The target is a pyocin activator PrtN family protein from Psychrobacter.

Target sequence: MTDTNTESILIERYQYNPLIPLKLVADDYLPEIKWETLKERARKQDLPFPVVIGGSKNRSTYHVNVKSLARWIDKVSADADKDHLSMQA

Starting minibinder: SIPLDLPPDATREEMIAAAREYLRRFLRENPGVTVVAAKALWNEIFDILDETYGESFSEDEAEELFVEIIREWMASQ

Modelled complex:
């Protein structure tokens, strides 16, 4: 039986691409946030994961590293576990 | 340069259709290409369209079209 972690699940989901367009990631994991807002928050590094910003003078690019996305998912899950345990008094 | 097979009087709709078809074909013919490389190609296509026809496509429109094609392509793998 294969041992599977968050990063392995994500790399397979994104067809073994370690850098994924922010909009594709956000459609999957932050669907409630409008694209205009995502771009603004990316420029300020104010999303829950880092955004790699590049491109040319005329056309910006925004990508998310799969490892960083996995780290955020694990953190959110760990925080929820702690909250759940605290409610089990 | 990228051969989009567009007439001098191409409409905006024709430009979008040509860009979409070019990217889809590129992905079929280059199955090992990364998404980063495909995005670079996509940006080059729209730079050419701006230079050739004086068209300016919104960043949102171009990104929506790109992600639609990439999602479709990933699902077919």
């Amino acid at each position: 039986m294969t041992d599977t972690n968050t990063e392995s699940i994500l790399i397979e989901r994104y067809q073994y691409n370690p850098l994924i367009p922010l909009k594709l990631v956000a459609d999957d994991y932050l669907p409630e946030i409008k694209w205009e807002t995502l771009k603004e928050r990316a420029r300020k590094q104010d999303l829950p994961f880092p955004v790699v910003i590049g491109g040319s003078k005329n056309r910006s690019t925004y990508h998310v590293n799969v490892k960083s996305l996995a780290r955020w998912i694990d953190k959110v899950s760990a925080d929820a576990d702690k909250d759940h345990l605290s409610m089990q008094a | 340069s990228i051969p989009l097979d567009l007439p001098p009087d191409a409409t905006r709709e024709e430009m979008i259709a040509a860009a979409r078809e070019y990217l889809r074909r590129f992905l079929r013919e280059n199955p090992g290409v990364t998404v980063v490389a495909a995005k670079a190609l996509w940006n080059e296509i729209f730079d050419i369209l701006d230079e050739t026809y004086g068209e300016s496509f919104s960043e949102d429109e171009a990104e929506e079209l790109f992600v639609e094609i990439i999602r479709e392509w990933m699902a077919s793998q």

Every structure here is modeled, and every effect on binding is a prediction rather than a measurement.

## Arg71→Pro

Arg71, in the binder's third helix, rests on target Leu24 and forms a salt bridge with target Asp27. How does Arg71→Pro fare against the starting design?

It is predicted to fare far worse, with no reliable bound arrangement. Proline cannot make the salt bridge and probably disrupts the helix too.

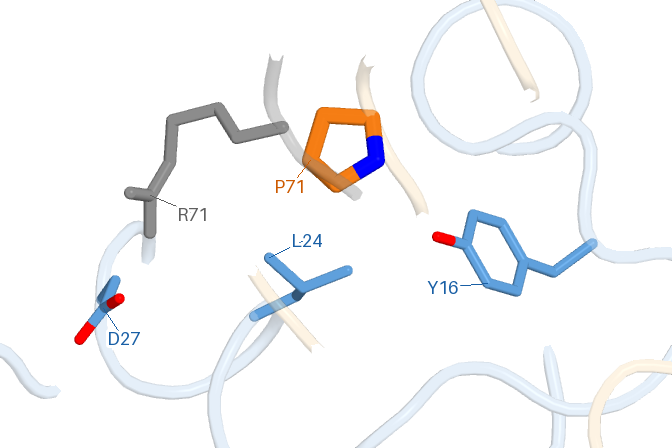
Arg71→Pro near target Leu24 and Asp27, with the old side chain gray, the new one orange and target residues blue. In every panel, a dashed line is a polar contact in that particular model; the description keeps to bonds found in a majority of the models.

## Met74→Trp

Further along that helix, Met74 lies against target Tyr14, Gln15 and Leu24. Is the Met74→Trp mutant a stronger binder?

Yes, it is predicted to be stronger, and it becomes the running best. Tryptophan meets the same residues, and its broad rings likely cover them more fully, although binder Gln77 loses touch with target Gln15.

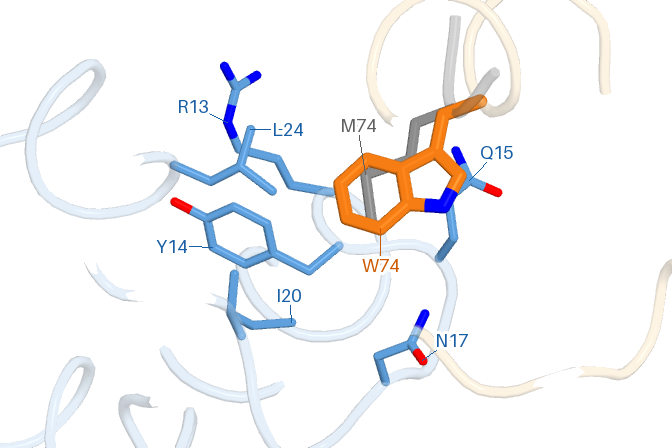
Met74→Trp beside target Tyr14, Gln15 and Leu24.

## Glu59→Gln

Glu59, early in the binder's third helix, forms a salt bridge with target Lys39. Would Glu59→Gln improve on the running best?

No, it is a lateral change in predicted binding and is not kept. Glutamine hydrogen-bonds to the backbone of target Asn58 and leans on target Arg59. These contacts may offset losing the salt bridge and binder Phe57's backbone hydrogen bond to that arginine.

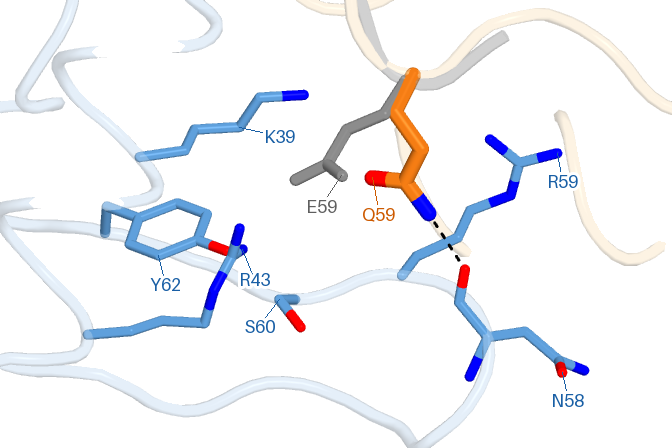
Glu59→Gln among target Lys39, Asn58 and Arg59.

## Phe66→Trp

Binder Phe66, in the third helix, only grazes target Pro21. If Phe66→Trp were the only difference, would binding stay the same?

No, it is predicted to decrease. Tryptophan still only grazes the proline, so the contacts don't explain the loss. The larger rings may fit poorly within the binder.

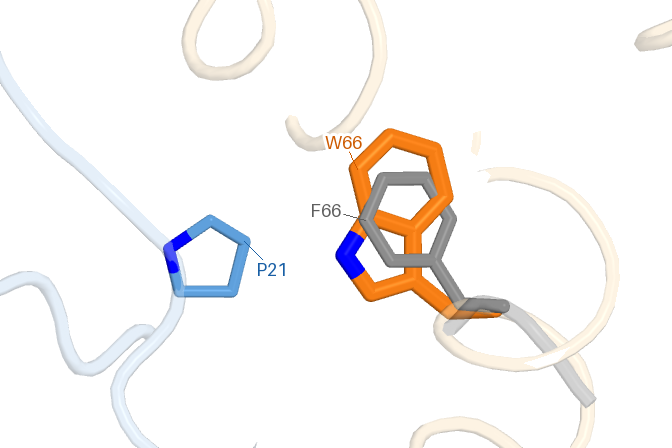
Phe66→Trp next to target Pro21.

## Asp47→Phe

In the binder's second helix, Asp47 pairs with the positive charge of target Arg59. Would you expect Asp47→Phe to loosen the hold?

Yes, the predicted hold loosens. Phenylalanine finds no lasting partner on the target, so the binder apparently gives up a polar interaction for nothing.

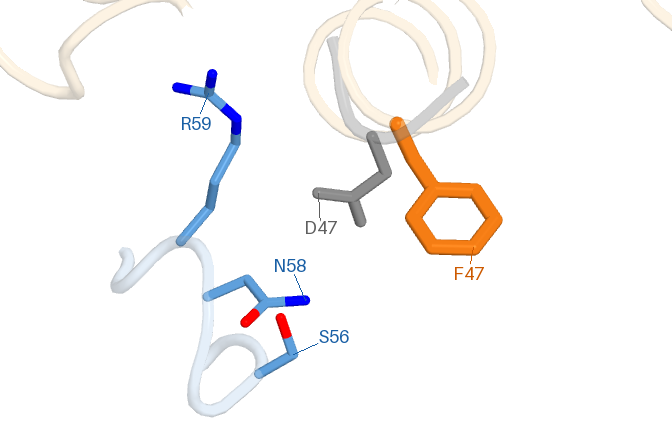
Asp47→Phe near target Ser56, Asn58 and Arg59.

## Glu63→Arg

Binder Glu63, in the third helix, sits against target Lys23 and Trp35. How does Glu63→Arg compare with the running best?

It fares far worse in the prediction, and no convincing complex emerges. A longer, positive side chain probably repels target Lys23 and may crowd the site.

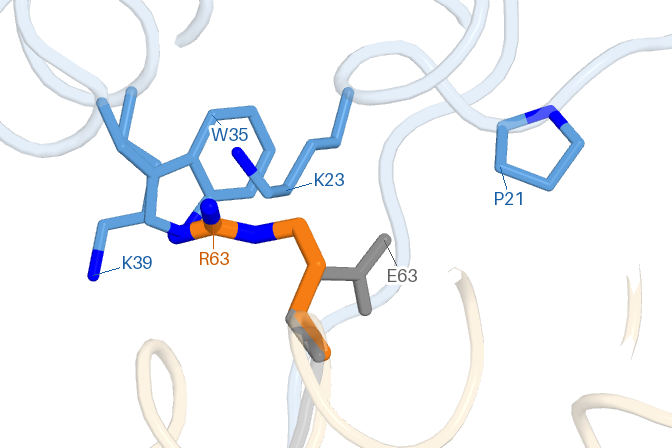
Glu63→Arg, laid onto the earlier design's pose, with target Lys23, Trp35 and Lys39.

## Trp74→Ile

The running best's Trp74 covers target Tyr14, Gln15 and Leu24. Does Trp74→Ile make a stronger binder?

No, it is predicted to be far weaker. Isoleucine reaches only target Gln15, and binder Gln77's renewed contact there does not compensate. This position seems to need reach as well as hydrophobicity.

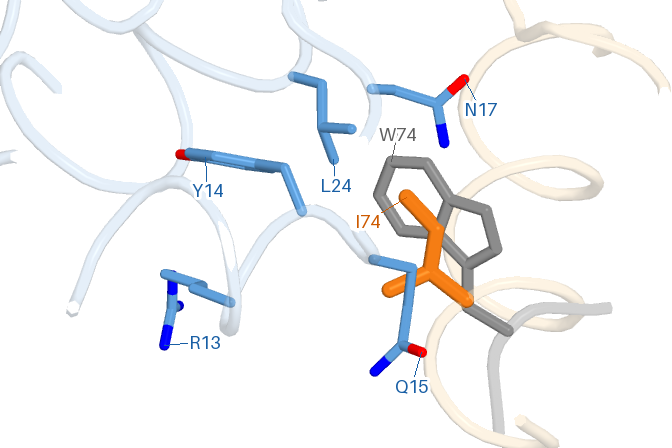
Trp74→Ile beside target Tyr14, Gln15 and Leu24.

## Val35→Ala

Binder Val35, early in the second helix, touches target Asn17 and Pro21 and makes a backbone hydrogen bond to that asparagine. Would switching to Val35→Ala be an improvement?

No, predicted binding is about level, so valine stays. Alanine keeps the hydrogen bond and the proline contact but stops packing against the asparagine, while binder Val36 picks up target His63. A small side chain appears sufficient.

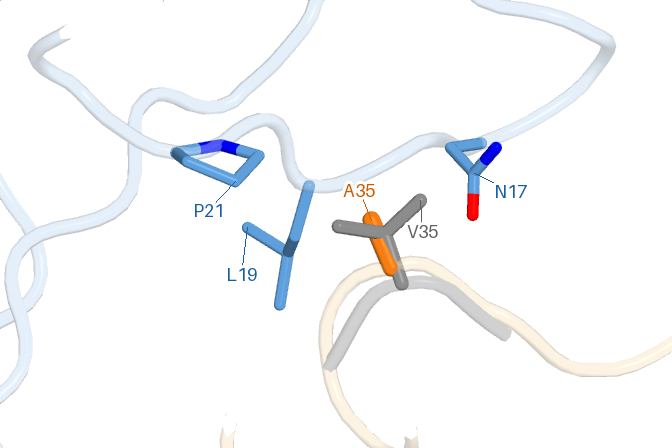
Val35→Ala with target Asn17, Leu19 and Pro21.

## Lys39→His

The binder's own Lys39, in the second helix, rests on target Thr61. With Lys39→His as the only difference, would binding remain the same?

No, it is predicted to increase, and this mutant becomes the running best. Histidine nestles against target Pro21, Thr61 and His63 and hydrogen-bonds to the last of these. Binder Val36 also meets target His63, and binder Asn43 gains a hydrogen bond to target Arg59's backbone. A compact polar ring likely suits this spot better than a flexible, charged chain.

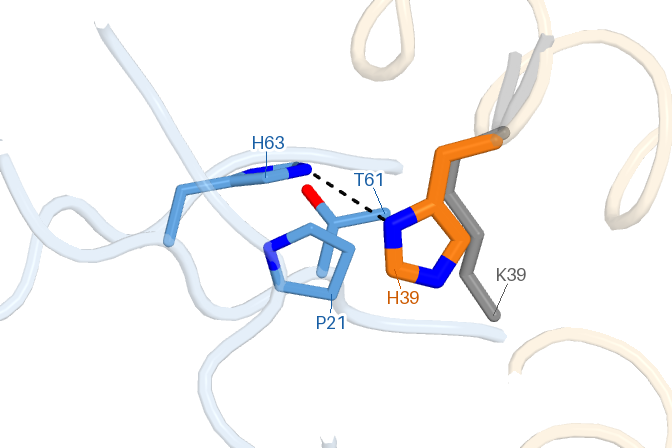
Lys39→His among target Pro21, Thr61 and His63.

## Phe46→Ser

Binder Phe46, in the second helix, lies against target Arg59. Would you expect Phe46→Ser to loosen the hold?

No, the predicted hold is essentially unchanged, and the running best stands. Serine still touches the arginine, suggesting that the ring contributes little.

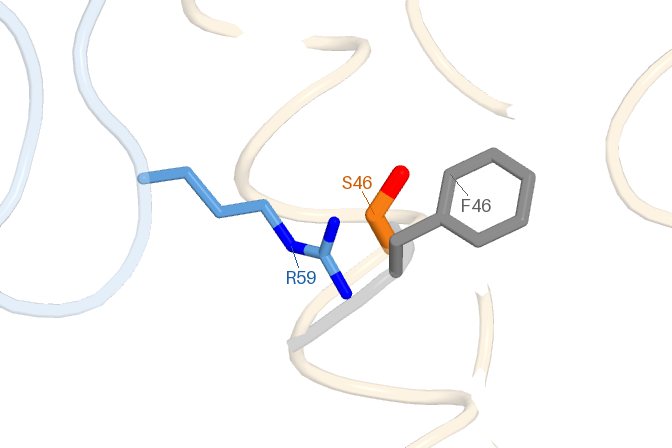
Phe46→Ser next to target Arg59.

## Ala62→Leu

From the binder's third helix, Ala62 scarcely reaches target Arg59. How does Ala62→Leu fare?

About equally, by prediction, so it is not kept. Leucine reaches the arginine and binder Phe66 settles onto target Pro21, but binder Asn43 and Phe57 lose their hydrogen bonds with that arginine. The gains and losses plausibly cancel.

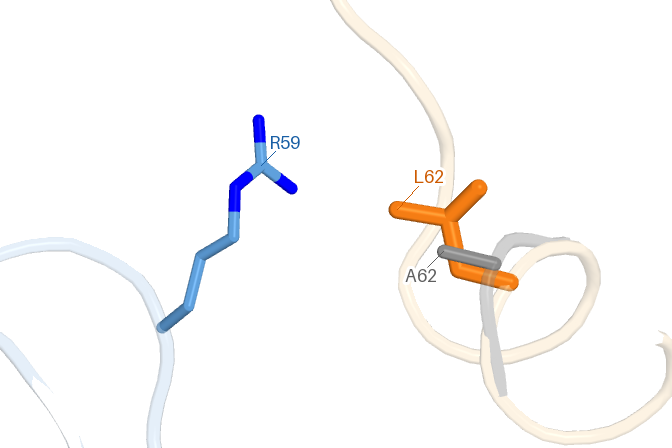
Ala62→Leu next to target Arg59.

## Glu63→Ala

Binder Glu63 still lies against target Lys23 and Trp35. Is the Glu63→Ala mutant a stronger binder?

No, it is predicted to be weaker. Alanine hardly reaches either residue, and although binder Glu64 now meets target Lys23, binder His39 loses target Pro21. Glutamate's length, and perhaps its charge, seem to matter.

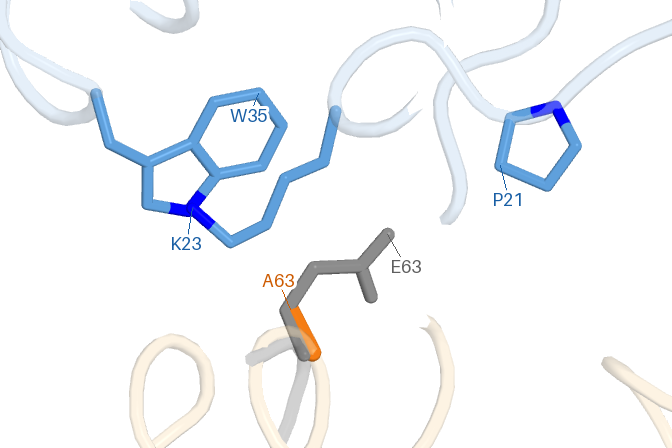
Glu63→Ala near target Pro21, Lys23 and Trp35.

## Glu63→Ser

Glu63→Ser puts a hydroxyl where the same glutamate meets target Lys23 and Trp35. Would that improve the running best?

No, it is a predicted setback. The contacts shift just as they do with alanine, suggesting that polarity cannot rescue a short side chain here.

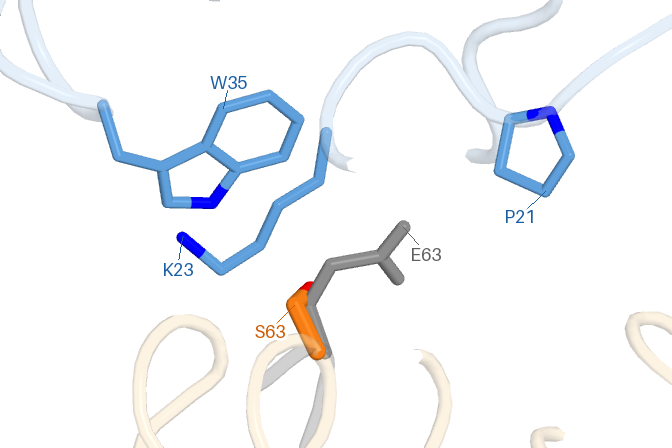
Glu63→Ser near target Pro21, Lys23 and Trp35.

## Asn43→Ser

Binder Asn43, in the second helix, touches target Arg59 and hydrogen-bonds to its backbone. Would binding remain the same with Asn43→Ser alone?

Yes, predicted binding is about the same, and the replacement is not kept. Serine retains that hydrogen bond and adds one to target Ser56, while binder Asp47 trades its salt bridge for a hydrogen bond to target Lys57's backbone. One polar network seems as good as the other.

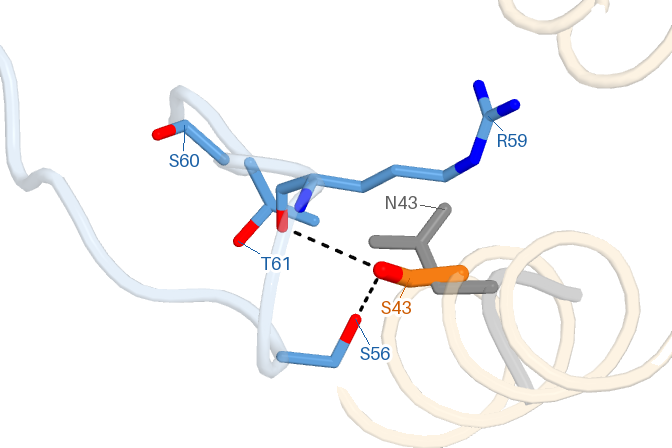
Asn43→Ser with target Ser56, Arg59 and Thr61.

## Val35→Phe

Binder Val35 sits against target Asn17 and Pro21. Would you expect Val35→Phe to loosen the hold?

Yes, the predicted hold loosens sharply. Phenylalanine keeps valine's contacts and adds target Tyr14, Gln15 and Ile20, so lost contacts cannot explain the result. Since alanine is tolerated, crowding is a plausible cause, perhaps near the patch that binder Trp74 occupies.

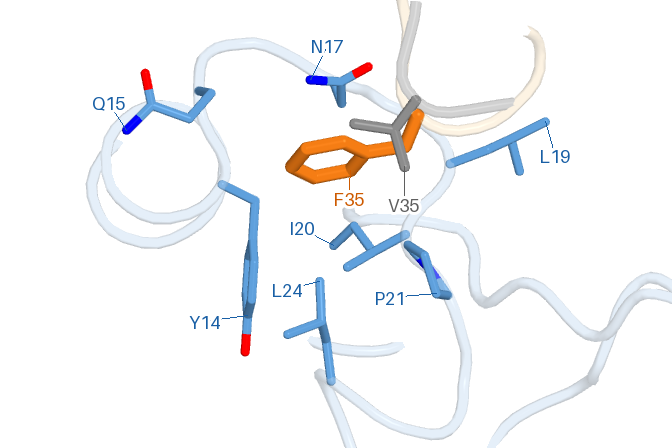
Val35→Phe among target Tyr14, Gln15, Asn17, Ile20 and Pro21.

## Phe66→Tyr

Phe66→Tyr adds a hydroxyl to the binder ring that skims target Pro21. How does this mutant compare with the running best?

It is predicted to fare far worse. Tyrosine still just skims the proline, and binder Val35 loses its backbone hydrogen bond to target Asn17. Together with the tryptophan result, this hints that extra bulk disturbs how the binder's helices sit.

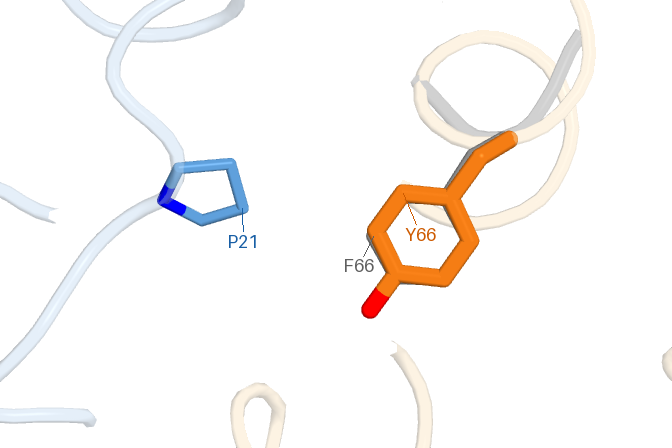
Phe66→Tyr next to target Pro21.

## Arg71→Lys

Binder Arg71 leans on target Leu24 and pairs with target Asp27. Is the Arg71→Lys mutant a stronger binder?

No, it is predicted to bind about as well, so arginine stays. Lysine gives up the leucine contact but keeps the salt bridge. A positive residue that suits a helix appears to be enough.

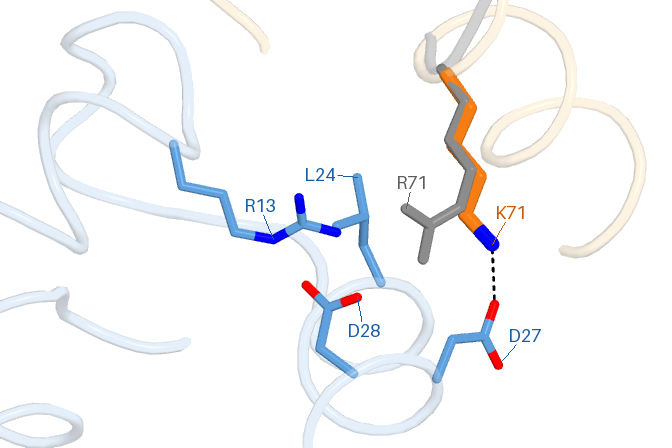
Arg71→Lys near target Leu24 and Asp27.

## Asn43→Leu

Binder Asn43 rests on target Arg59 and hydrogen-bonds to its backbone. Would swapping in the Asn43→Leu mutant improve the design?

Yes, it is a predicted improvement and the new running best. Leucine gives up the hydrogen bond but fits against target Gly55, Ser56, Arg59 and Thr61. Binder Val35 also gains contact with target Ile20, and binder Glu59 with target Arg59. Filling this space likely matters more than the bonds that asparagine or serine offers.

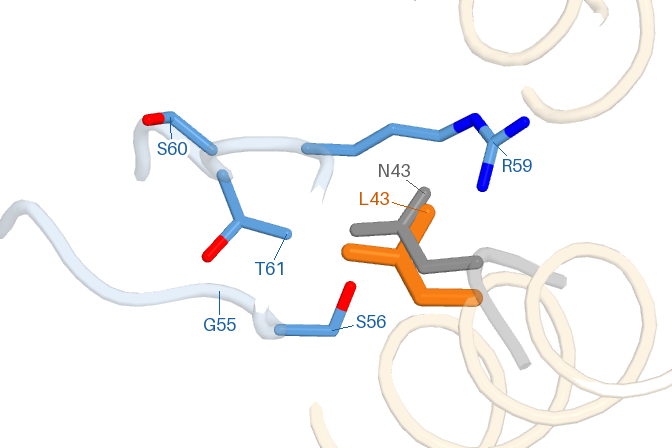
Asn43→Leu among target Gly55, Ser56, Arg59 and Thr61.

## Asp60→Tyr

Binder Asp60, in the third helix, touches and hydrogen-bonds to target Trp35. It also forms a salt bridge with target Lys39, while lying near the like charge of target Glu36. If Asp60→Tyr were the only difference, would binding remain the same?

No, it is predicted to decrease, so aspartate stays. Tyrosine lies against target Lys23 and Trp35 but makes neither polar interaction, and some packing by binder Val35, Leu43 and Glu59 disappears. Binder Arg71 gains a salt bridge to target Asp28 but nears the positive target Arg13. The losses probably outweigh any relief from repulsion by target Glu36.

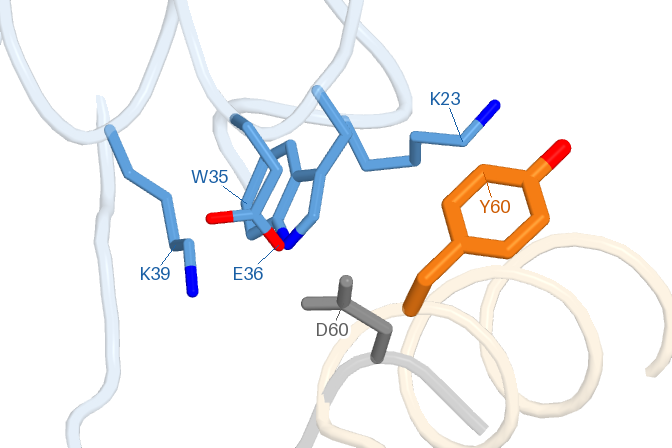
Asp60→Tyr with target Lys23, Trp35, Glu36 and Lys39.

## What this target wants

The best design overall is Lys39→His + Asn43→Leu + Met74→Trp. It is predicted to bind far better than the start, with a confidently modeled interface.

Final sequence: SIPLDLPPDATREEMIAAAREYLRRFLRENPGVTVVAAHALWLEIFDILDETYGESFSEDEAEELFVEIIREWWASQ

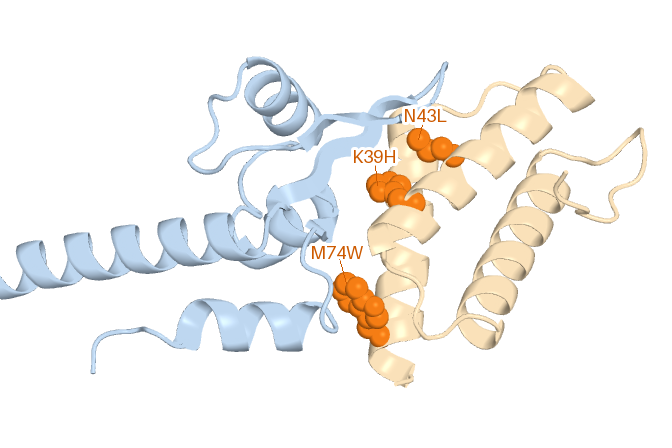
The whole final complex, with the target pale blue, the binder pale orange and side chains that differ from the start as orange spheres.

On the binder's second helix, the predictions favor a small residue at 35, a hydrogen-bonding histidine at 39 against target His63, and a nonpolar leucine at 43 against target Gly55, Ser56, Arg59 and Thr61. Aspartate at 47 supplies polar contacts beside them.

On the third helix, they favor a broad aromatic at 74 over target Tyr14, Gln15 and Leu24, and a positive charge at 71 facing target Asp27. They also favor aspartate at 60 and glutamate at 63, near target Lys23, Trp35 and Lys39. Binder positions 46, 59 and 62 each tolerate the one replacement tried.

The predictions argue against proline at 71, isoleucine at 74, a short or positive residue at 63, and aromatics in place of the aspartates at 47 and 60. They also disfavor extra bulk at 35 and 66, even where it touches more of the target.